Interviewer: How does the starting nanobody sit on its target, an ArsR family transcriptional regulator from Subtercola vilae?

The target is: MTIPASEVIRAISASAESVSEIVRRTCLRSDEVSETLDELERVGCVSELSVNGDTLYRANRHQISTVTLFGGFPGTT

The starting design is: QVQLQESGGGLEQPGGSLRLSCATSGVVSTFLASGWYRQAPGKQRELVATFVSNGRTTYADFVEGRFTISRDNAKNTVYLQMNGLRPEDTAVYYCHALANDRSRGGYVLYWGQGTQVTVSS

Folding the sequences together gives this model.
Amino acid sequence: MTIPASEVIRAISASAESVSEIVRRTCLRSDEVSETLDELERVGCVSELSVNGDTLYRANRHQISTVTLFGGFPGTT
Amino acid sequence: QVQLQESGGGLEQPGGSLRLSCATSGVVSTFLASGWYRQAPGKQRELVATFVSNGRTTYADFVEGRFTISRDNAKNTVYLQMNGLRPEDTAVYYCHALANDRSRGGYVLYWGQGTQVTVSS
Repeated sequence: MTIPASEVIRAISASAESVSEIVRRTCLRSDEVSETLDELERVGCVSELSVNGDTLYRANRHQISTVTLFGGFPGTT
Repeated sequence: QVQLQESGGGLEQPGGSLRLSCATSGVVSTFLASGWYRQAPGKQRELVATFVSNGRTTYADFVEGRFTISRDNAKNTVYLQMNGLRPEDTAVYYCHALANDRSRGGYVLYWGQGTQVTVSS
């Protein structure tokens, strides 16, 4: 089973977005989007925000640029 | 094609040990993170442990020092050493990896099919 995590990142690259908006933009299932966001948040590429009672997700541009430049986190394999 | 294959599950007694393995087949250029989730019947899937490519590890609170995640980069295999097993650890354990897959144009989240761990007296 695979989920294109880069498409989720792209969906939030310009602005913070809700799960439902990310689902609409990626055409992934809601559970797939949520799982991907959880993993991206765990590695620091995404942050959760609360805006007027809504949960939105924002890309952390610095972290994404770092892992893209190095093909991963520096200092390993 | 990249695939994850879990192994090492089974039936164990409380206090026992198991080592889960997750082998990656296929070619990935780099990985960002890998780890283990578990799902018991009627419950939501929950994180157990993660291994980030810079060597950082994290564990869920319920692990309480009983499990250890590790990775053998030469074999593209991640392990979960499970000690002090309890009945509440009974679940299907899924490995996952976040890695760059050039054939898919970027980072992809991979999931294995799961391996059953059962802890009962």

Designer: Every structure and outcome here is predicted, with no binding measurements involved. Numbering runs sequentially along each chain, without an antibody scheme. The binder's CDR3 loop and following framework pair backbones with the target's N-terminus through Tyr107, Leu109 and Trp111. Binder Tyr37, Arg45 and His96 meet the target helix bearing Glu35, Glu39 and Arg42, while CDR1 and CDR2 reach target Val43, Val67 and the loop around Phe73.

Interviewer: Does the binder mutant Arg56→Tyr with Gly106→Thr hold the target more firmly than the start?

Designer: No, far less firmly in the prediction. Arg56 hydrogen-bonds to the backbone of target Arg42, and Gly106 grazes target Ser6. The mutant cannot be placed reliably, so its contacts are unknown.

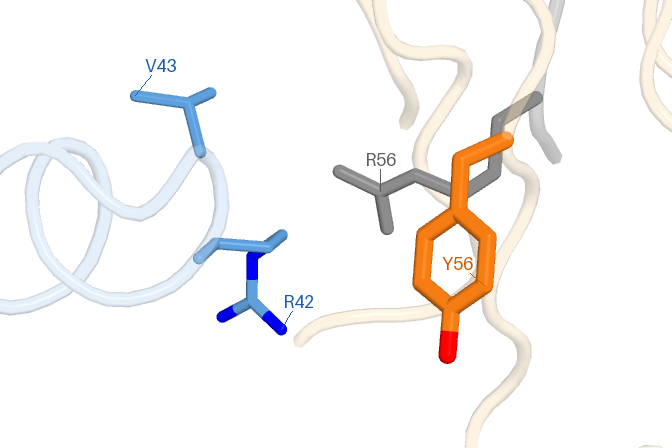
Arg56→Tyr near target Arg42 and Val43, with the old side chain gray, the new one orange and target residues blue. Throughout, dashed lines are the polar contacts of just the one model drawn; the text counts only contacts that most of the models share.

Interviewer: Which direction does binding move with Leu109→Arg and Tyr110→His?

Designer: Sharply downward, as modelled. Leu109 rests against target Ile3, Glu35 and Glu39, and Tyr110 against target Thr2. Nearby glutamates might seem to invite arginine, but their carbon stems can also support a hydrophobic neighbour. No dependable pose emerges.

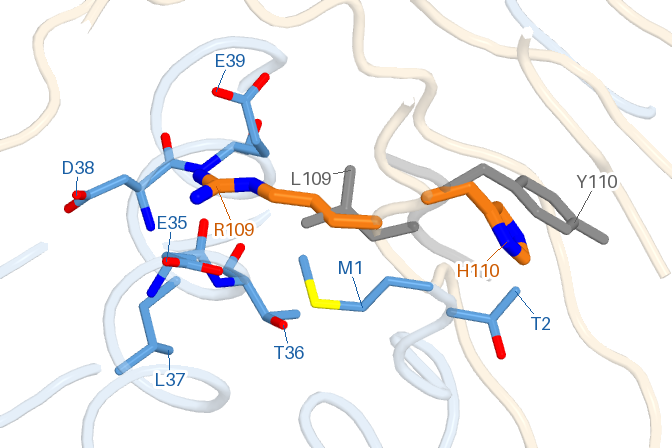
Leu109→Arg and Tyr110→His overlaid on the earlier pose, near target Thr2, Glu35 and Glu39.

Interviewer: Which way does affinity move with Leu32→Asn and Gly106→Asn?

Designer: Predicted affinity falls steeply. Leu32 nestles among target Val43, Val67 and Phe73, a greasy patch that probably suits an amide poorly. The new pose is uncertain, though, and losing the glycine could also matter.

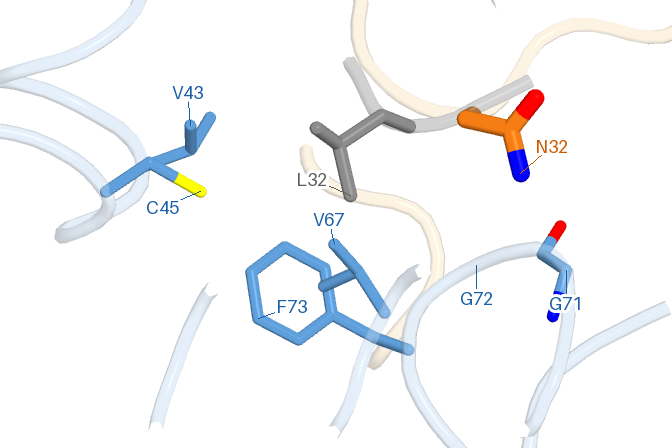
Leu32→Asn overlaid on the earlier pose, near target Val43, Val67 and Phe73.

Interviewer: Do Asn54→Pro and Gly105→Leu leave the target bound more firmly?

Designer: No, less firmly, by computation. Asn54 leans on target Phe73, and Gly105 brushes target Ser6. Both changes restrict backbone freedom, which might strain the loops, but there is no trustworthy pose to confirm it.

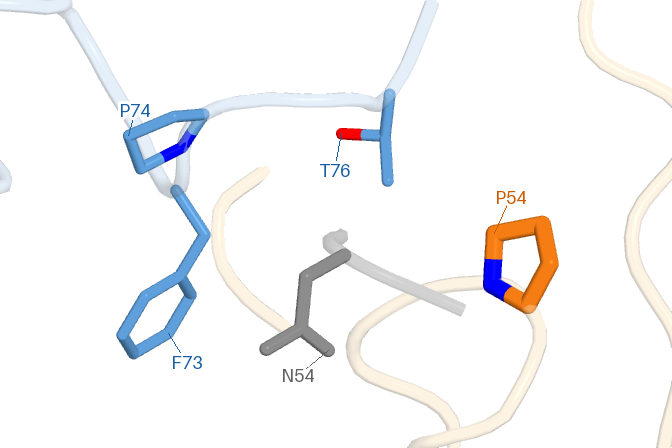
Asn54→Pro overlaid on the earlier pose, near target Phe73, Pro74 and Thr76.

Interviewer: Where does binding go with Gly55→Ser and Leu109→Tyr?

Designer: Far downward, in the model. Gly55 only skims target Thr76, whereas Leu109 lies between the target's strand and helix. Tyrosine may fit badly there, although the mutant's placement is unresolved.

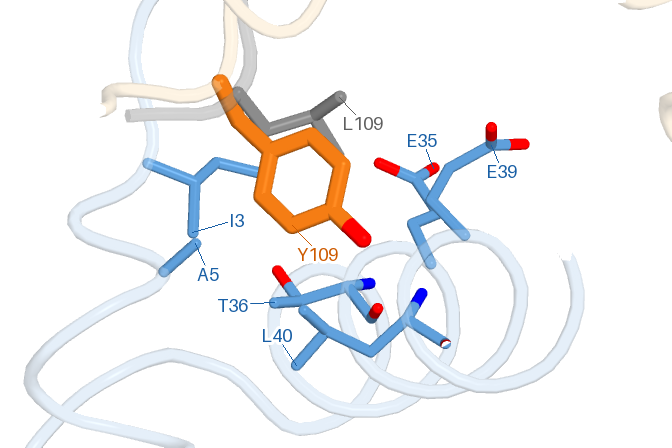
Leu109→Tyr overlaid on the earlier pose, near target Ile3, Glu35 and Glu39.

Interviewer: Which direction does affinity take with Thr30→Phe and Ser53→Tyr?

Designer: Upward, as predicted, making this the running best. The old hydroxyls bond to the backbones of target Gly71 and Phe73. Now Phe30 lies against target Phe70 and Gly71, while Tyr53 meets target Val67 and Phe70 and hydrogen-bonds to Gln63. Binder Ser29 also gains a bond to target Gly71. The rings plausibly cover more hydrophobic surface, though neither earns separate credit.

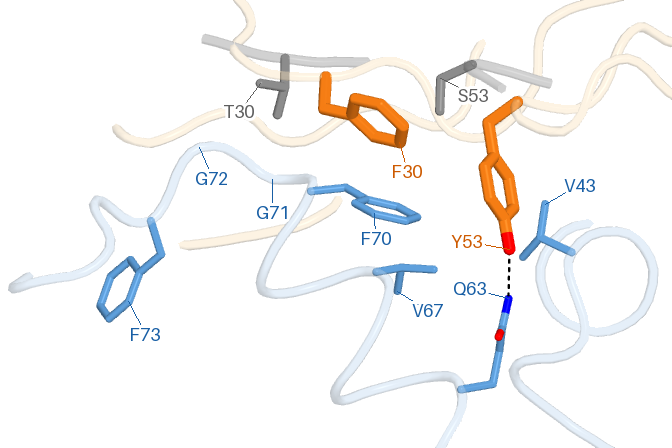
Thr30→Phe and Ser53→Tyr with target Gln63, Val67, Phe70 and Gly71.

Interviewer: Do Leu98→Pro and Gly106→Val give a firmer hold than the running best?

Designer: No, a much weaker one is expected. Leu98 sits against target Glu39, and the mutant finds no clear pose. Proline could distort the base of CDR3, or valine could hinder a bend that glycine permits.

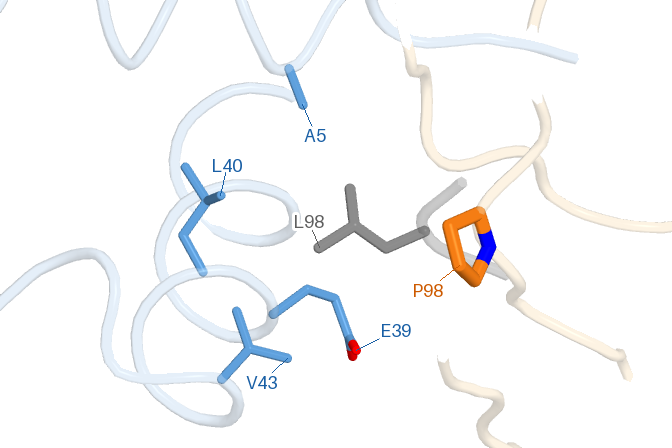
Leu98→Pro overlaid on the earlier pose, near target Glu39, Leu40 and Val43.

Interviewer: Which way does binding move with Ser29→Met and Arg56→Lys?

Designer: Predicted binding stays about flat, so neither is kept. The hydrogen bonds to the backbones of target Gly71 and Arg42 disappear, and neither new residue makes lasting contact. Those bonds therefore seem dispensable.

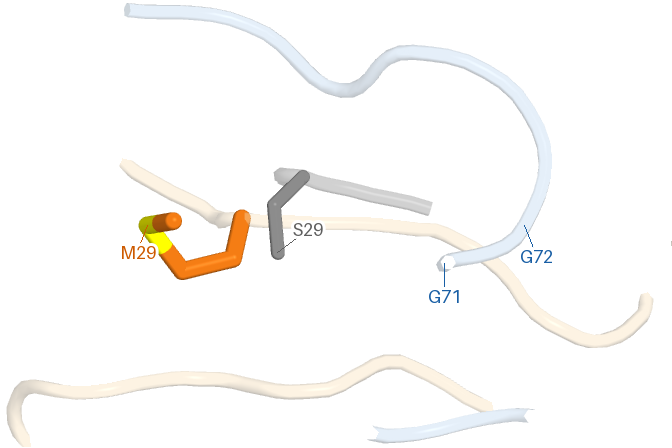
Ser29→Met with target Gly71 and Gly72.

Interviewer: And affinity with Leu98→Phe and Leu109→Asn?

Designer: It drops greatly in the prediction. Both leucines touch target Glu39, and Leu109 also meets target Ile3 and Glu35. Added bulk at one and polarity at the other may spoil that fit, but the new contacts are uncertain.

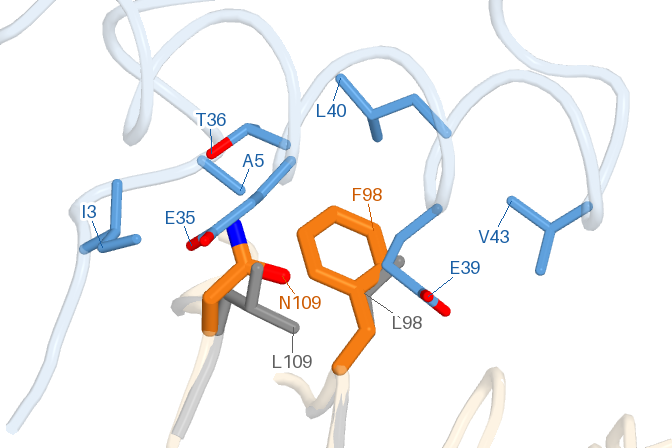
Leu98→Phe and Leu109→Asn overlaid on the earlier pose, near target Ile3, Glu35 and Glu39.

Interviewer: Is the target held more firmly with Tyr53→His and Val108→Thr?

Designer: No, less firmly, as computed. His53 still touches target Phe70 but loses Val67 and the bond to Gln63. Thr108 meets target Thr2 as valine does, so the shorter reach at position 53 is the likelier cause.

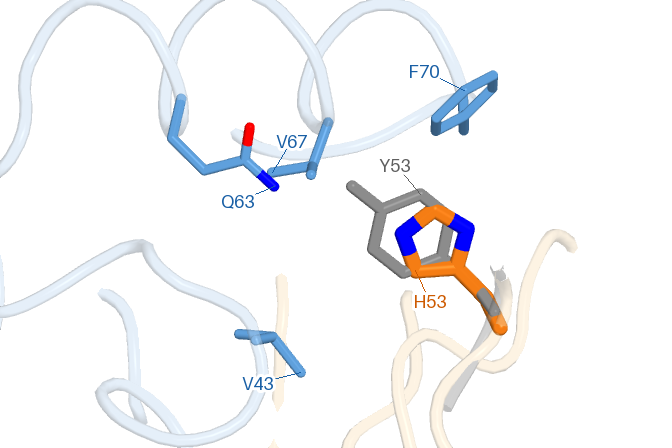
Tyr53→His with target Gln63, Val67 and Phe70.

Interviewer: Which direction does binding move with Leu109→Gln and Tyr110→Ser?

Designer: Steeply downward, the prediction says. The changes remove hydrophobic side chains that cover target Ile3 and Thr2, and no reliable pose remains. Backbone pairing along this strand may need that support.

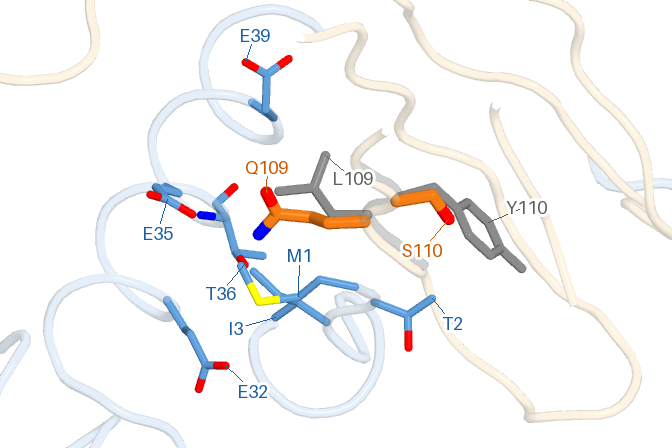
Leu109→Gln and Tyr110→Ser overlaid on the earlier pose, near target Thr2, Ile3 and Glu39.

Interviewer: Where does affinity go with Tyr53→Phe and Leu98→Tyr?

Designer: Modelled affinity goes far down. Phenylalanine lacks the hydroxyl that bonds to target Gln63, and tyrosine brings a large ring where leucine meets target Glu39. With the pose unresolved, either could be responsible.

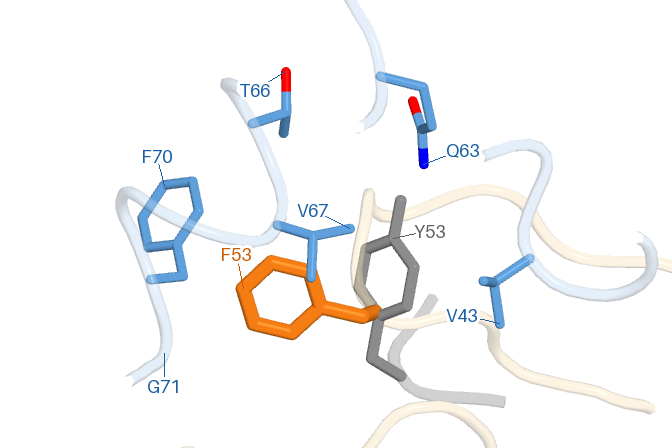
Tyr53→Phe with target Gln63, Val67 and Phe70.

Interviewer: Do Ser29→Thr and Tyr107→His tighten the hold?

Designer: No, it is predicted to be about as firm, and the running best stands. Thr29 trades the bond to target Gly71 for contact with Phe73. His107 exchanges target Val67 for Thr68 but keeps the backbone pairing with Ala5 and Ser6, which may matter more.

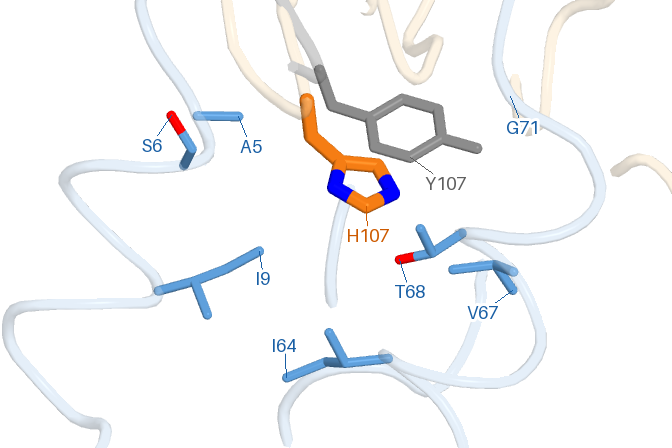
Tyr107→His with target Ala5, Ser6, Val67 and Thr68.

Interviewer: Which way does binding move with Ser29→Arg and Asn54→Asp?

Designer: Strongly upward in the model, and both join the running best. Their own contacts don't explain it: Arg29 loses the bond to target Gly71 and merely grazes Thr68 and Gly75, while position 54 has no persistent contact before or after. The pose shifts, however. Binder Phe31 gains backbone pairing with target Phe73, and binder Phe30 leaves target Phe70 for Thr68 and Gly72. That rearrangement may supply the gain.

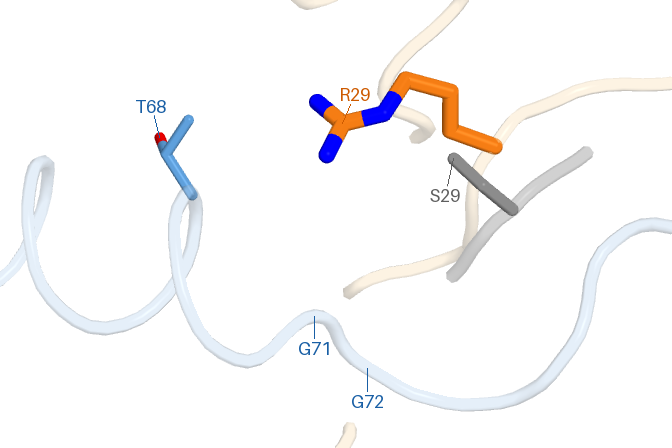
Ser29→Arg with target Thr68, Gly71 and Gly72.

Interviewer: Which direction does affinity move with Tyr53→Phe and Arg56→Gly?

Designer: Far downward, by prediction. The groups bonding to target Gln63 and Arg42 are removed, and the mutant has no convincing placement. Since Lys56 loses the Arg42 bond without evident cost, the missing hydroxyl or a loop loosened by glycine seems more likely to blame.

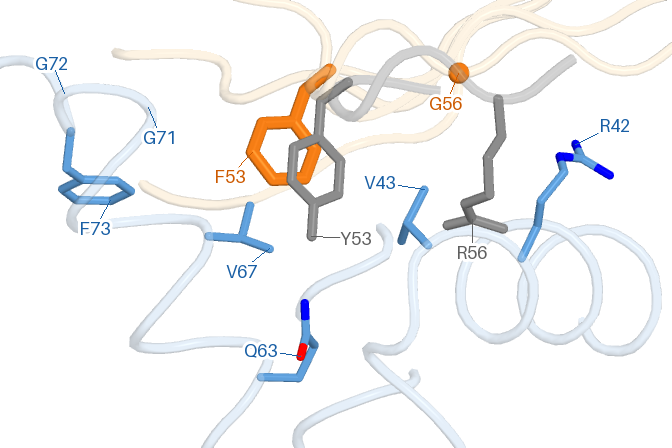
Tyr53→Phe and Arg56→Gly with target Arg42, Gln63 and Val67.

Interviewer: Do Val27→Gln and Tyr107→Lys leave the target more firmly bound?

Designer: No, much less firmly, as modelled. Val27 only brushes target Thr76 and Thr77, while Tyr107 bonds to target Ala5, Ser6 and Thr68. The pose becomes doubtful, perhaps because lysine brings charge near hydrophobic target side chains.

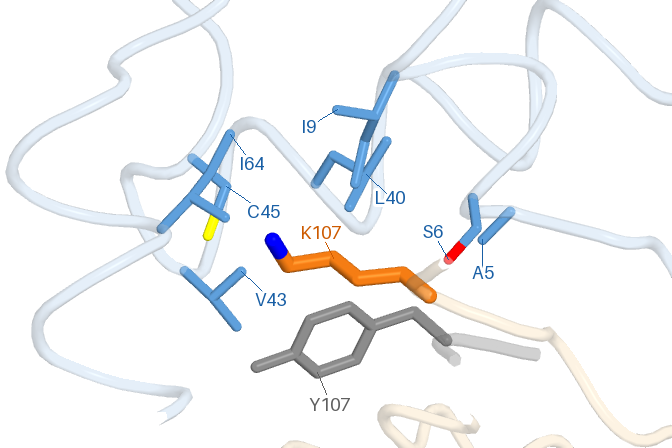
Tyr107→Lys overlaid on the earlier pose, near target Ala5, Ile9, Leu40 and Ile64.

Interviewer: Where does binding go with Gly105→Lys and Tyr107→Leu?

Designer: Essentially nowhere in the prediction, so neither is carried forward. Lys105 makes no stable contact where glycine grazes target Ser6. Leu107 loses the bonds to target Thr68 but touches Val67 and preserves the pairing with Ala5 and Ser6. The pose shifts and binder Phe31 loses its bond to target Phe73, so that bond alone seems unlikely to explain the earlier gain.

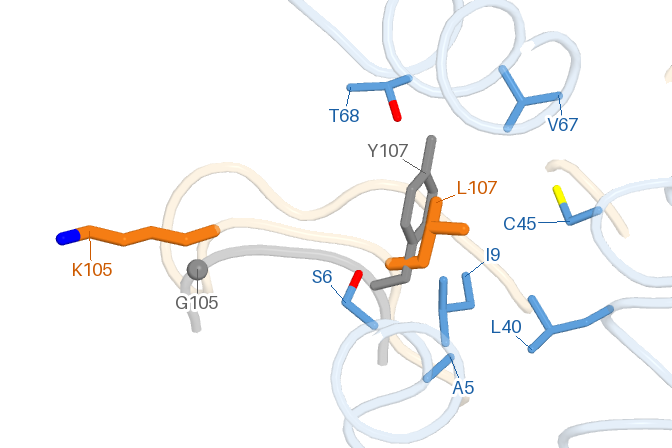
Gly105→Lys and Tyr107→Leu with target Ala5, Ser6, Val67 and Thr68.

Interviewer: Which design is best overall?

Designer: The one carrying Ser29→Arg, Thr30→Phe, Ser53→Tyr and Asn54→Asp. It is predicted to bind far better than the start, with a confidently modelled interface.

Its sequence is: QVQLQESGGGLEQPGGSLRLSCATSGVVRFFLASGWYRQAPGKQRELVATFVYDGRTTYADFVEGRFTISRDNAKNTVYLQMNGLRPEDTAVYYCHALANDRSRGGYVLYWGQGTQVTVSS

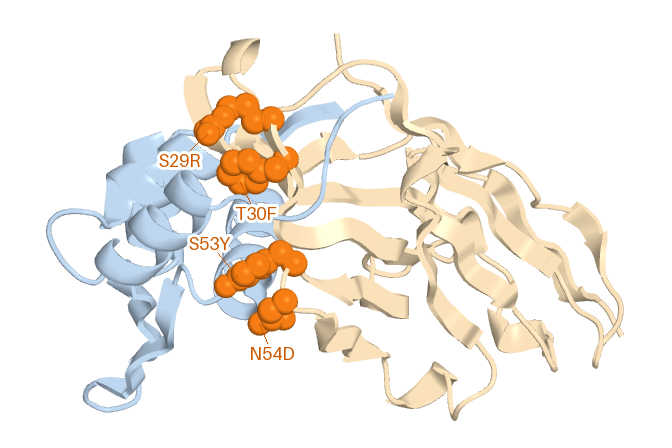
The whole final complex, with the target pale blue, the binder pale orange and side chains differing from the start as orange spheres.

Interviewer: What does this target want from a binder?

Designer: The predictions favor backbone pairing with its N-terminus through binder positions 107, 109 and 111, plus leucines at 32, 98 and 109 against its helices. They favor Phe30 by the target's C-terminal loop together with Tyr53, whose ring covers target Val43 and Val67 while its hydroxyl reaches Gln63. Binder Arg29 and Asp54 help as a pair, for unclear reasons. Position 107 accepts tyrosine, histidine or leucine, and 56 accepts arginine or lysine.

They argue against replacing those leucines, Gly106 or Tyr110, removing the hydroxyl at 53, or putting lysine at 107. Because every change comes paired with another, each preference for a single position remains an inference.